Student: What is the target, and where does the binder sit on it?

Tutor: It is an HTH hxlR-type domain-containing protein. The site spans arginine-rich helices, strands bearing aromatic side chains, and a loop with two prolines. Structures and outcomes here are all computed, so rankings reflect predicted interfaces and not measured affinities.

Student: The target sequence is: MEDNNRDYSTNAGCPVTNTLEIIGGRWKGVILYYLTSGPKRFNELRRLVPKITTRMLTLQLRELEKHGVVHREFYEQIPPKVEYSLTEFGLTLNPIIFALRDWGERYKDEVRSVSKKNKHQTAEESTNK

The starting design, a 90-residue helical minibinder, is: MSEERFLRILRLIFEEAEKIDDPEELIDYIYDTLMYSAKYSEELADAVIEAVDEVVEEAEEILARGEKVSRRKRKRLLRRIGRAIKKALQ

Predicted structure:
């Protein structure tokens, strides 16, 4: 019944959804975080973002560029250089990115306690088998 | 024109790569050059990156096992990368 009246945005979603389309997922928030400290080359980001594959990093950076929050700069030189940086629009995300970091740091013991308990139970099951 | 400039960038991989002794630095150089080539064609760069990534994943597995990468193995890696690029561009 109420579902028939839920088109309450120009983009068919709540404003948080719009933000998550830009920064959501496993990788984009972390990539944006490392760009807050200045321009990075592709390989610098690959080393900073653990477990990301080359294909995934390429796709994530392209999507962030498409959204207008990351700029890709080509430097004509030998060897060739490409740098990624936050655009002026991308910089407006910094308060959000830092809030994510602050929360993760503030409640790291709570998050670590839940994660350690789940990992401990999984390891005991594997060991006993 | 764009394809011609794209191919010139890829040629830099092979002209400059033999000057790089460190295998991890060589892999990084290859990817930096591929990322730059997207300036001239994102579609061609994507195809080449996908093909090269398969070859590089195998080489990175060897490095992860602690095996040293000799000059001979490095030459084989570059030849495999060249074949992967050629196939991707057909």
């Amino acid at each position: 019944m109420e579902d028939n009246n839920r088109d309450y945005s120009t983009n068919a979603g709540c404003p948080v959804t719009n933000t998550l389309e830009i920064i959501g997922g496993r990788w984009k928030g972390v990539i944006l975080y490392y760009l807050t400290s200045g321009p990075k080359r592709f390989n610098e980001l690959r080393r900073l973002v653990p477990k990301i594959t080359t294909r995934m990093l390429t796709l994530q950076l392209r999507e962030l560029e498409k959204h207008g929050v990351v700029h890709r700069e080509f430097y004509e030189q030998i060897p060739p250089k490409v740098e990624y940086s936050l655009t002026e629009f991308g910089l407006t995300l910094n308060p959000i990115i830092f809030a994510l970091r602050d929360w993760g740091e503030r409640y790291k013991d709570e998050v670590r306690s839940v994660s350690k308990k789940n990992k401990h139970q999984t390891a005991e099951e594997s060991t006993n088998k | 024109m764009s394809e011609e400039r794209f191919l010139r960038i890829l040629r830099l991989i092979f002209e400059e790569a033999e000057k790089i002794d460190d295998p991890e630095e060589l892999i990084d150089y290859i990817y930096d050059t591929l990322m730059y080539s997207a300036k001239y064609s994102e579609e061609l760069a994507d195809a080449v990156i996908e093909a090269v990534d398969e070859v590089v994943e195998e080489a990175e597995e060897i490095l992860a096992r602690g095996e040293k990468v000799s000059r001979r193995k490095r030459k084989r890696l570059l030849r495999r990368i060249g074949r992967a690029i050629k196939k991707a561009l057909q």

The first step makes M35V and Y36K in the binder's helix 2. What happens?

Tutor: The design ranks far lower than the start. Binder M35 originally rests against target F42 and V82, while Y36 covers a patch including target F74, P80 and V82. The variant cannot be placed reliably, so its contacts are unknown. Losing two large, mostly nonpolar surfaces is a plausible cause, but the edits cannot be separated.

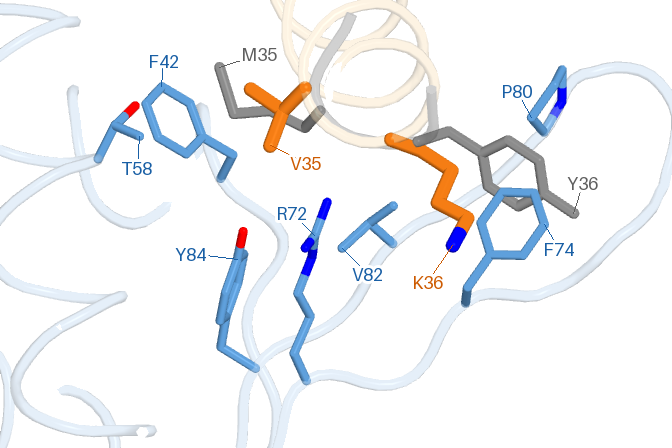
M35V and Y36K near target F42, F74, P80 and V82, with old side chains gray, new ones orange and target residues blue. Throughout, dashed lines are the polar contacts of just the one model drawn; the text goes by what most predictions agree on, which may be fewer bonds.

Student: What about I9K, in helix 1?

Tutor: It ranks far higher than the start and becomes the running best. I9 has no consistent partner, whereas K9 lies against target P80, which binder L12 stops touching. Elsewhere, binder Y31 gains a hydrogen bond to target T54, and binder D32 and E42 settle against target K81 and R62, respectively. The benefit may come from a broader adjustment of the pose.

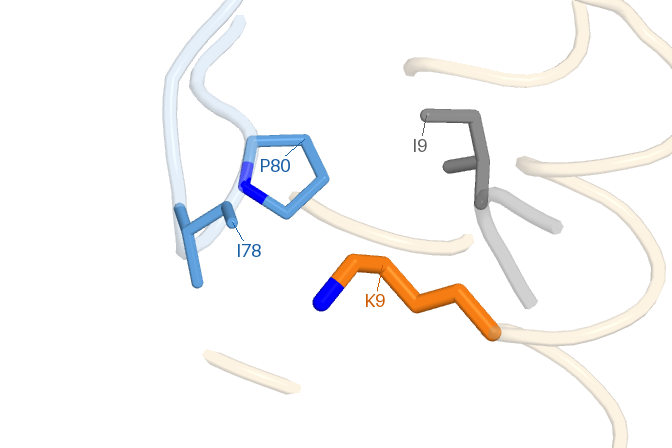
I9K beside target I78 and P80, with the old binder laid onto the new pose.

Student: With K9 in place, how do Y36F and E42D fare?

Tutor: They rank about level with the running best and are not kept. F36 retains target F74 but lets go of P80 and V82. In helix 3, the shorter D42 keeps the salt bridge to target R62 and loses the one to R72, but also escapes the like charge of target E65. Those effects may offset one another.

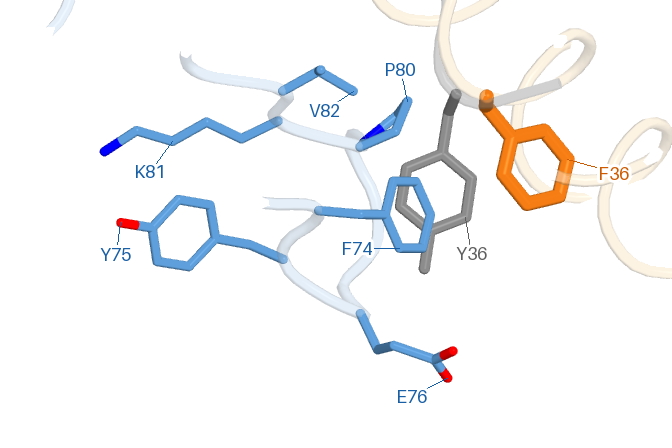
Y36F among target F74, P80 and V82.

Student: And A45R with E60D, both in helix 3?

Tutor: That pair ranks lower. Binder A45 only grazes target R62, while R45 puts a positive charge near target R62 and R72, suggesting repulsion. D60 preserves the salt bridge to target R46, though it could still share the blame.

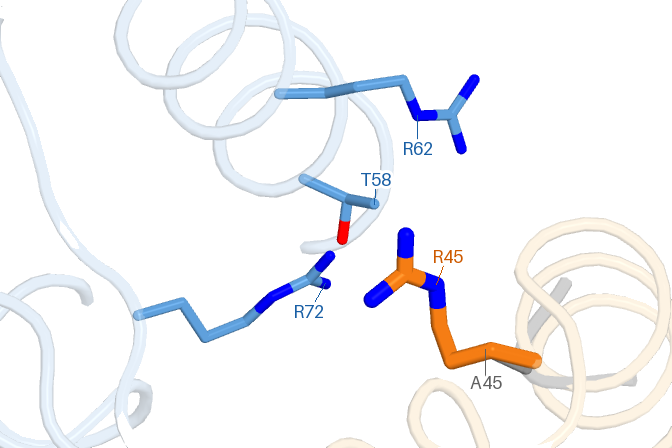
A45R near target R62 and R72.

Student: Suppose E60D comes with E24F, in helix 2.

Tutor: This step ranks lower too. Binder position 24 touches target R47 with either side chain, and position 60 still pairs with target R46, so the contacts leave the drop unexplained. E60D is common to both steps but is never tested alone.

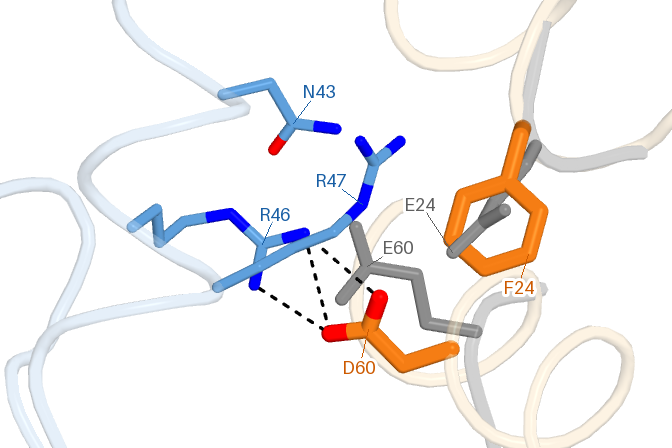
E24F and E60D near target N43, R46 and R47.

Student: What does K39M do in helix 2?

Tutor: The ranking is essentially unchanged, and K39 stays. The lysine leans on target F74; methionine does likewise and also reaches target R72. A long, flexible chain seems sufficient here, with or without a charge.

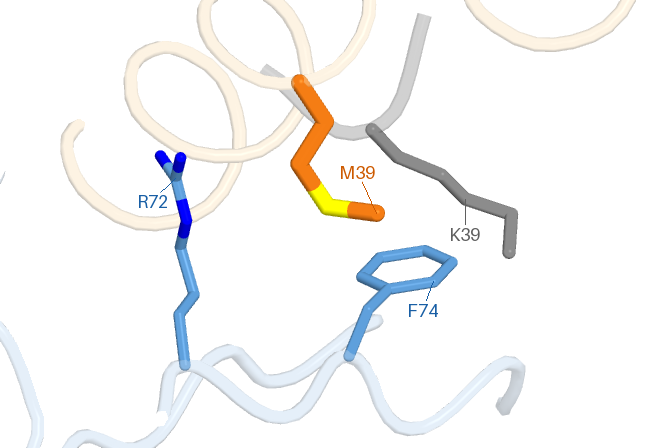
K39M beside target R72 and F74.

Student: How about D32W and K39F, on that same helix?

Tutor: Together they rank far lower. Binder D32 forms a salt bridge with target R41. Tryptophan gives that up while spreading over target F74, P80, K81 and V82, and F39 loses the lysine's contact with target F74. The added bulk apparently cannot replace what is lost, although either edit could be responsible.

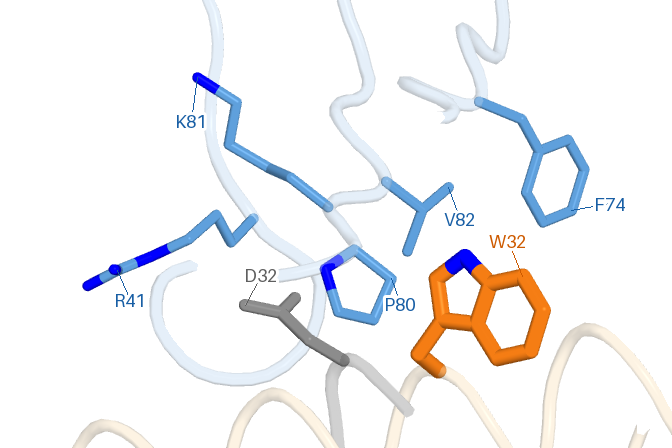
D32W among target R41, F74, P80, K81 and V82.

Student: What comes of M35Q and A38G, also in helix 2?

Tutor: The design ranks higher, and both edits join K9 in the running best. Q35 keeps methionine's contacts with target F42 and V82, while its amide adds hydrogen bonds to target T58 and Y84. G38 gives up alanine's contact with target F74. Glutamine plausibly suits a nonpolar patch edged by hydroxyl groups, but this step does not isolate it.

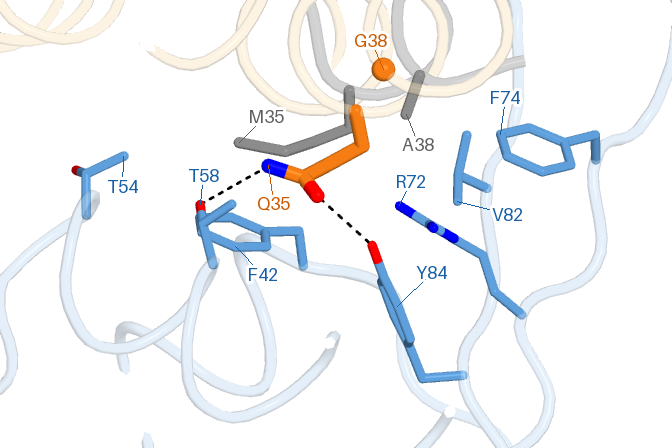
M35Q and A38G near target F42, T58, F74, V82 and Y84.

Student: From that design, what does T33A do?

Tutor: It ranks lower. T33, in helix 2, just brushes target P80, and alanine has no lasting contact. Elsewhere, binder K9 loses the salt bridge it now makes with target E76, L12 leaves target I78, and Y31 loses its hydrogen bond to target T54. The threonine may help position other residues.

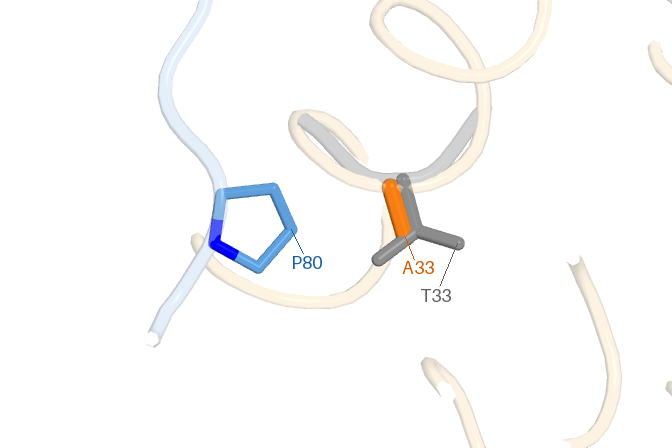
T33A beside target P80.

Student: And Y31L, nearby in helix 2?

Tutor: Leucine ranks lower than the running best. Both side chains fit against target F42, N43, R46 and T54, but only tyrosine hydrogen bonds to target R46 and T54. That suggests nonpolar bulk does only part of the job here.

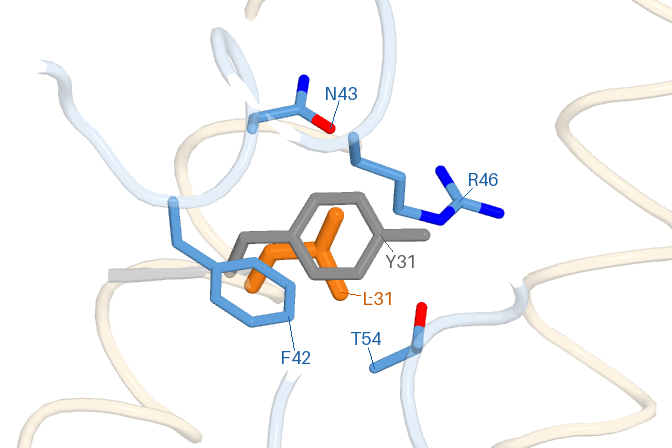
Y31L among target F42, N43, R46 and T54.

Student: What happens with I49E, in helix 3?

Tutor: The result ranks lower. Binder I49 sits against target T54 and R55. Glutamate keeps both contacts, adding a salt bridge to target R55 and a hydrogen bond to T58. However, binder Q35 loses its own bond to target T58, and Y31 loses packing against target T54. The new polar contacts may come at the expense of more useful ones.

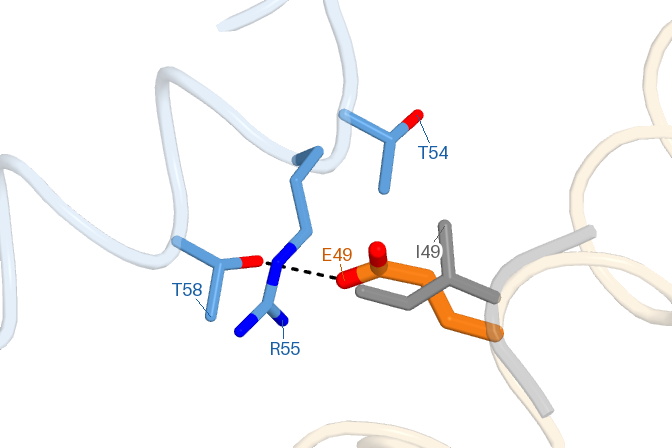
I49E beside target T54, R55 and T58.

Student: How does K39M fare together with E50P?

Tutor: The pair roughly ties with the running best, and neither edit is carried forward. M39 keeps target F74 and adds R72, but forfeits the salt bridge K39 now makes with target E76. Binder Q35 also loses its bond to target T58, so that bond appears dispensable here. Position 50, in helix 3, has no stable contact either way, and proline shows no clear cost despite its tendency to disrupt helices.

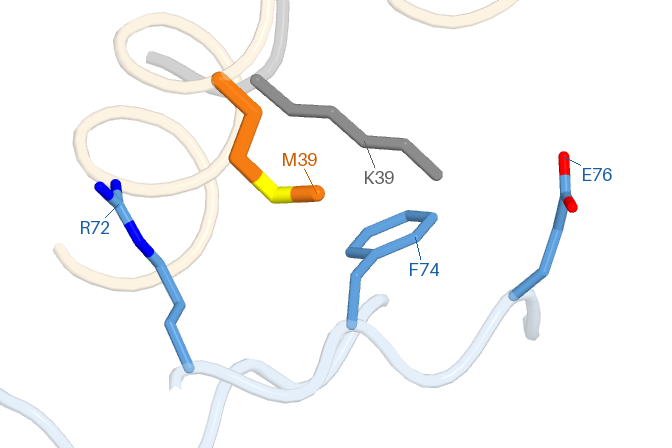
K39M near target R72, F74 and E76.

Student: What about Y31K?

Tutor: This one ranks far lower. Lysine still touches target F42, N43 and T54, and hydrogen bonds to the latter two. But where tyrosine bonds to target R46, it brings a like charge. Repulsion could explain why it costs more than neutral leucine does.

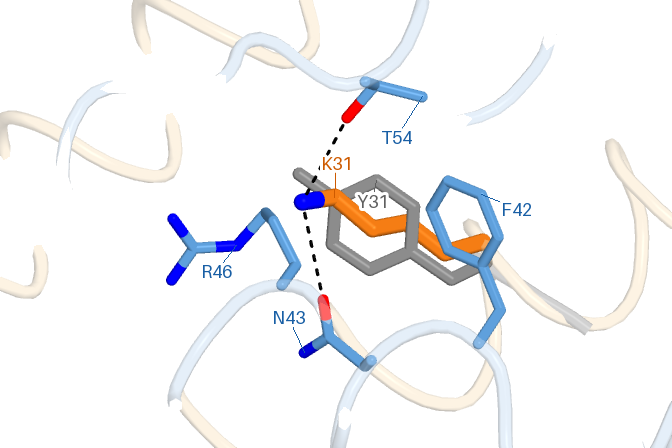
Y31K among target F42, N43, R46 and T54.

Student: And Q35M with V55A?

Tutor: They rank lower. Methionine keeps target F42 and V82 but cannot reproduce the hydrogen bonds to target T58 and Y84. Binder position 55, in helix 3, has no regular target partner before or after. This supports a role for the glutamine, though V55A might affect the binder's own packing.

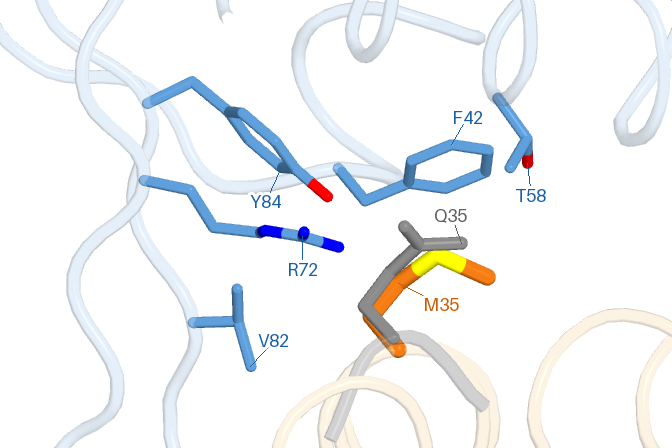
Q35M near target F42, T58, V82 and Y84.

Student: How does I49V compare?

Tutor: Valine ranks lower than isoleucine. It is one carbon smaller and still meets target T54 and R55, but binder Y31 loses its hydrogen bond to target T54. Both replacements at position 49 disturb Y31, so isoleucine may help hold that arrangement together.

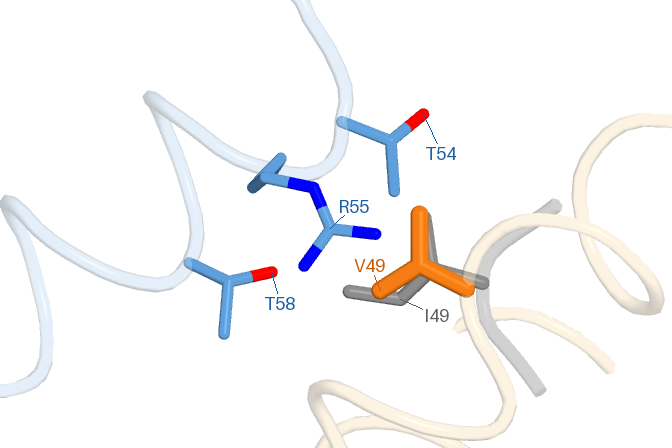
I49V beside target T54, R55 and T58.

Student: What does Y36R do?

Tutor: It ranks far lower. In the running best, Y36 lies against target P80; with arginine, no dependable pose emerges. This echoes the step containing Y36K, whereas the one pairing Y36F with E42D holds level. The position seems to prefer an aromatic ring to a flexible positive chain.

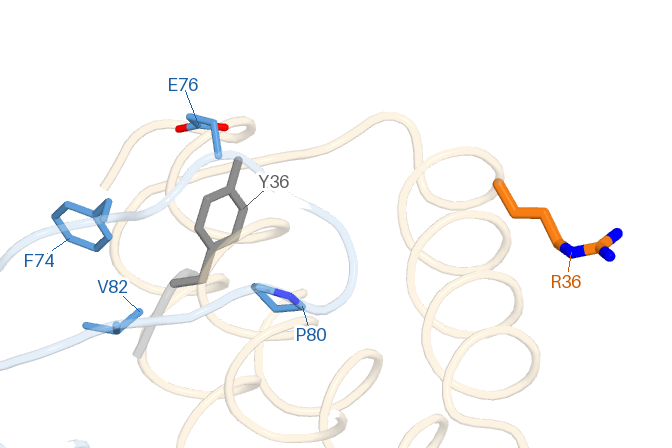
Y36R near target F74, E76, P80 and V82, with the variant laid onto the earlier design's pose.

Student: What if K39F and I49E come together?

Tutor: The combination ranks far lower. F39 touches target F74 but lacks the salt bridge to E76. E49 stays against target T54 and R55, this time without a salt bridge, and binder Q35 again loses its bond to target T58. Since I49E alone costs less, K39F seems to add harm. Methionine is tolerated there, so the ring's shape may matter more than the missing charge.

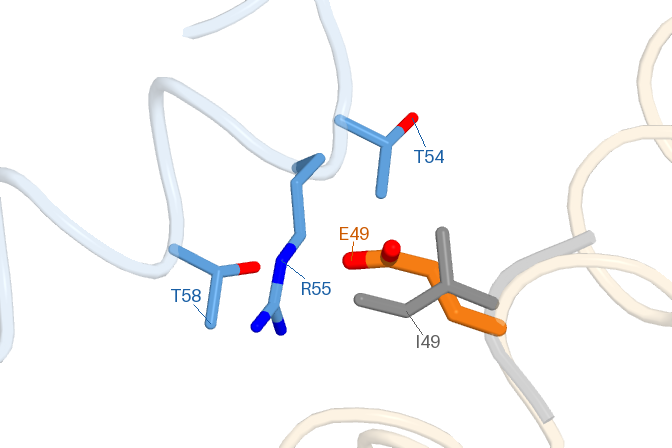
I49E near target T54, R55 and T58.

Student: How about K9T?

Tutor: Threonine ranks lower. K9 reaches target E76 to form a salt bridge, whereas the short, neutral T9 only skims target I78. Binder Y29 also loses contact with target P80. Lysine's length and charge probably help seat the binder against this loop.

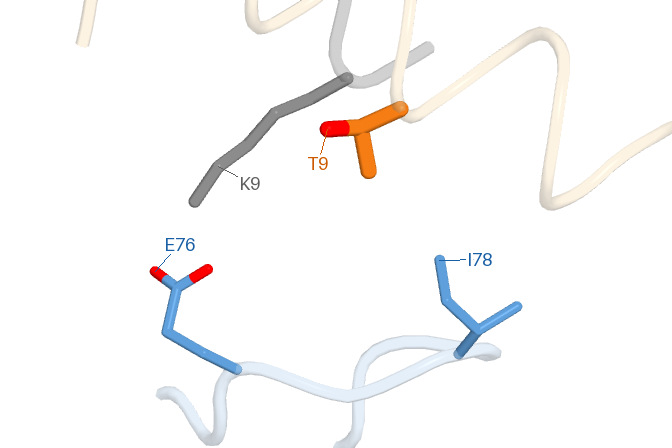
K9T beside target E76 and I78.

Student: And Q35F with Y36F?

Tutor: That design ranks far lower. Q35 ordinarily fits against target F42 and V82 while bonding to T58 and Y84, and Y36 meets target P80. The variant's placement is too uncertain to read contacts from. Given the earlier tolerance of Y36F, a bulky ring at position 35 is the likelier cause, but that is an inference from a different background.

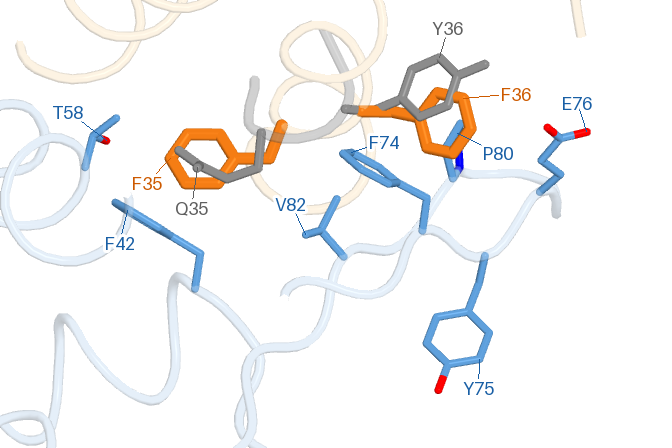
Q35F and Y36F near target F42, T58, F74, P80 and V82.

Student: Which design is best overall?

Tutor: The one carrying I9K, M35Q and A38G. It ranks far higher than the start and has a confidently predicted interface. Its sequence is: MSEERFLRKLRLIFEEAEKIDDPEELIDYIYDTLQYSGKYSEELADAVIEAVDEVVEEAEEILARGEKVSRRKRKRLLRRIGRAIKKALQ

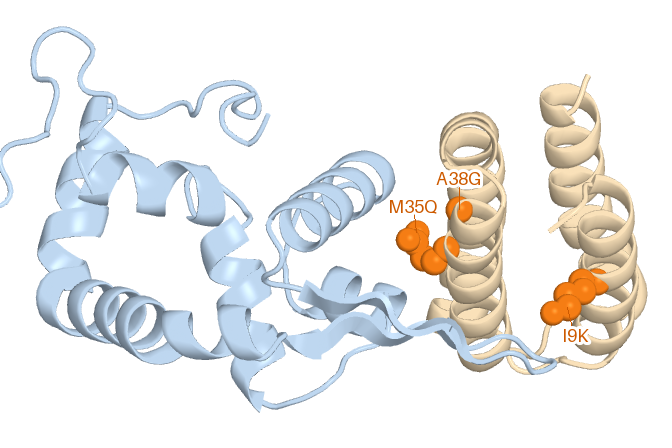
The whole final complex, with the target pale blue, the binder pale orange and the side chains that differ from the start as orange spheres.

Student: So what does this target want from a binder?

Tutor: The predictions favor a helix 2 that combines packing with hydrogen bonds: tyrosine at 31 for target R46 and T54, and glutamine at 35 for target F42, V82, T58 and Y84. They also favor an aromatic ring at 36 near target P80, and a flexible lysine or methionine at 39 beside target F74. On the flanking helices, they prefer lysine at 9 near target E76 and isoleucine at 49 against target T54 and R55.

Around these, the binder's acids meet the target's arginines in the modelled complex: D32 pairs with R41, E42 and D46 with R62, and E60 with R46 and R47.

The predictions argue against positive charges at binder positions 31 and 36, trimming T33 or I49, and glutamate at 49. Less certainly, because the edits come in pairs, they disfavor arginine at 45, aspartate at 60, and large rings at 32, 35 or 39. An added contact is most promising when it leaves the neighboring ones intact.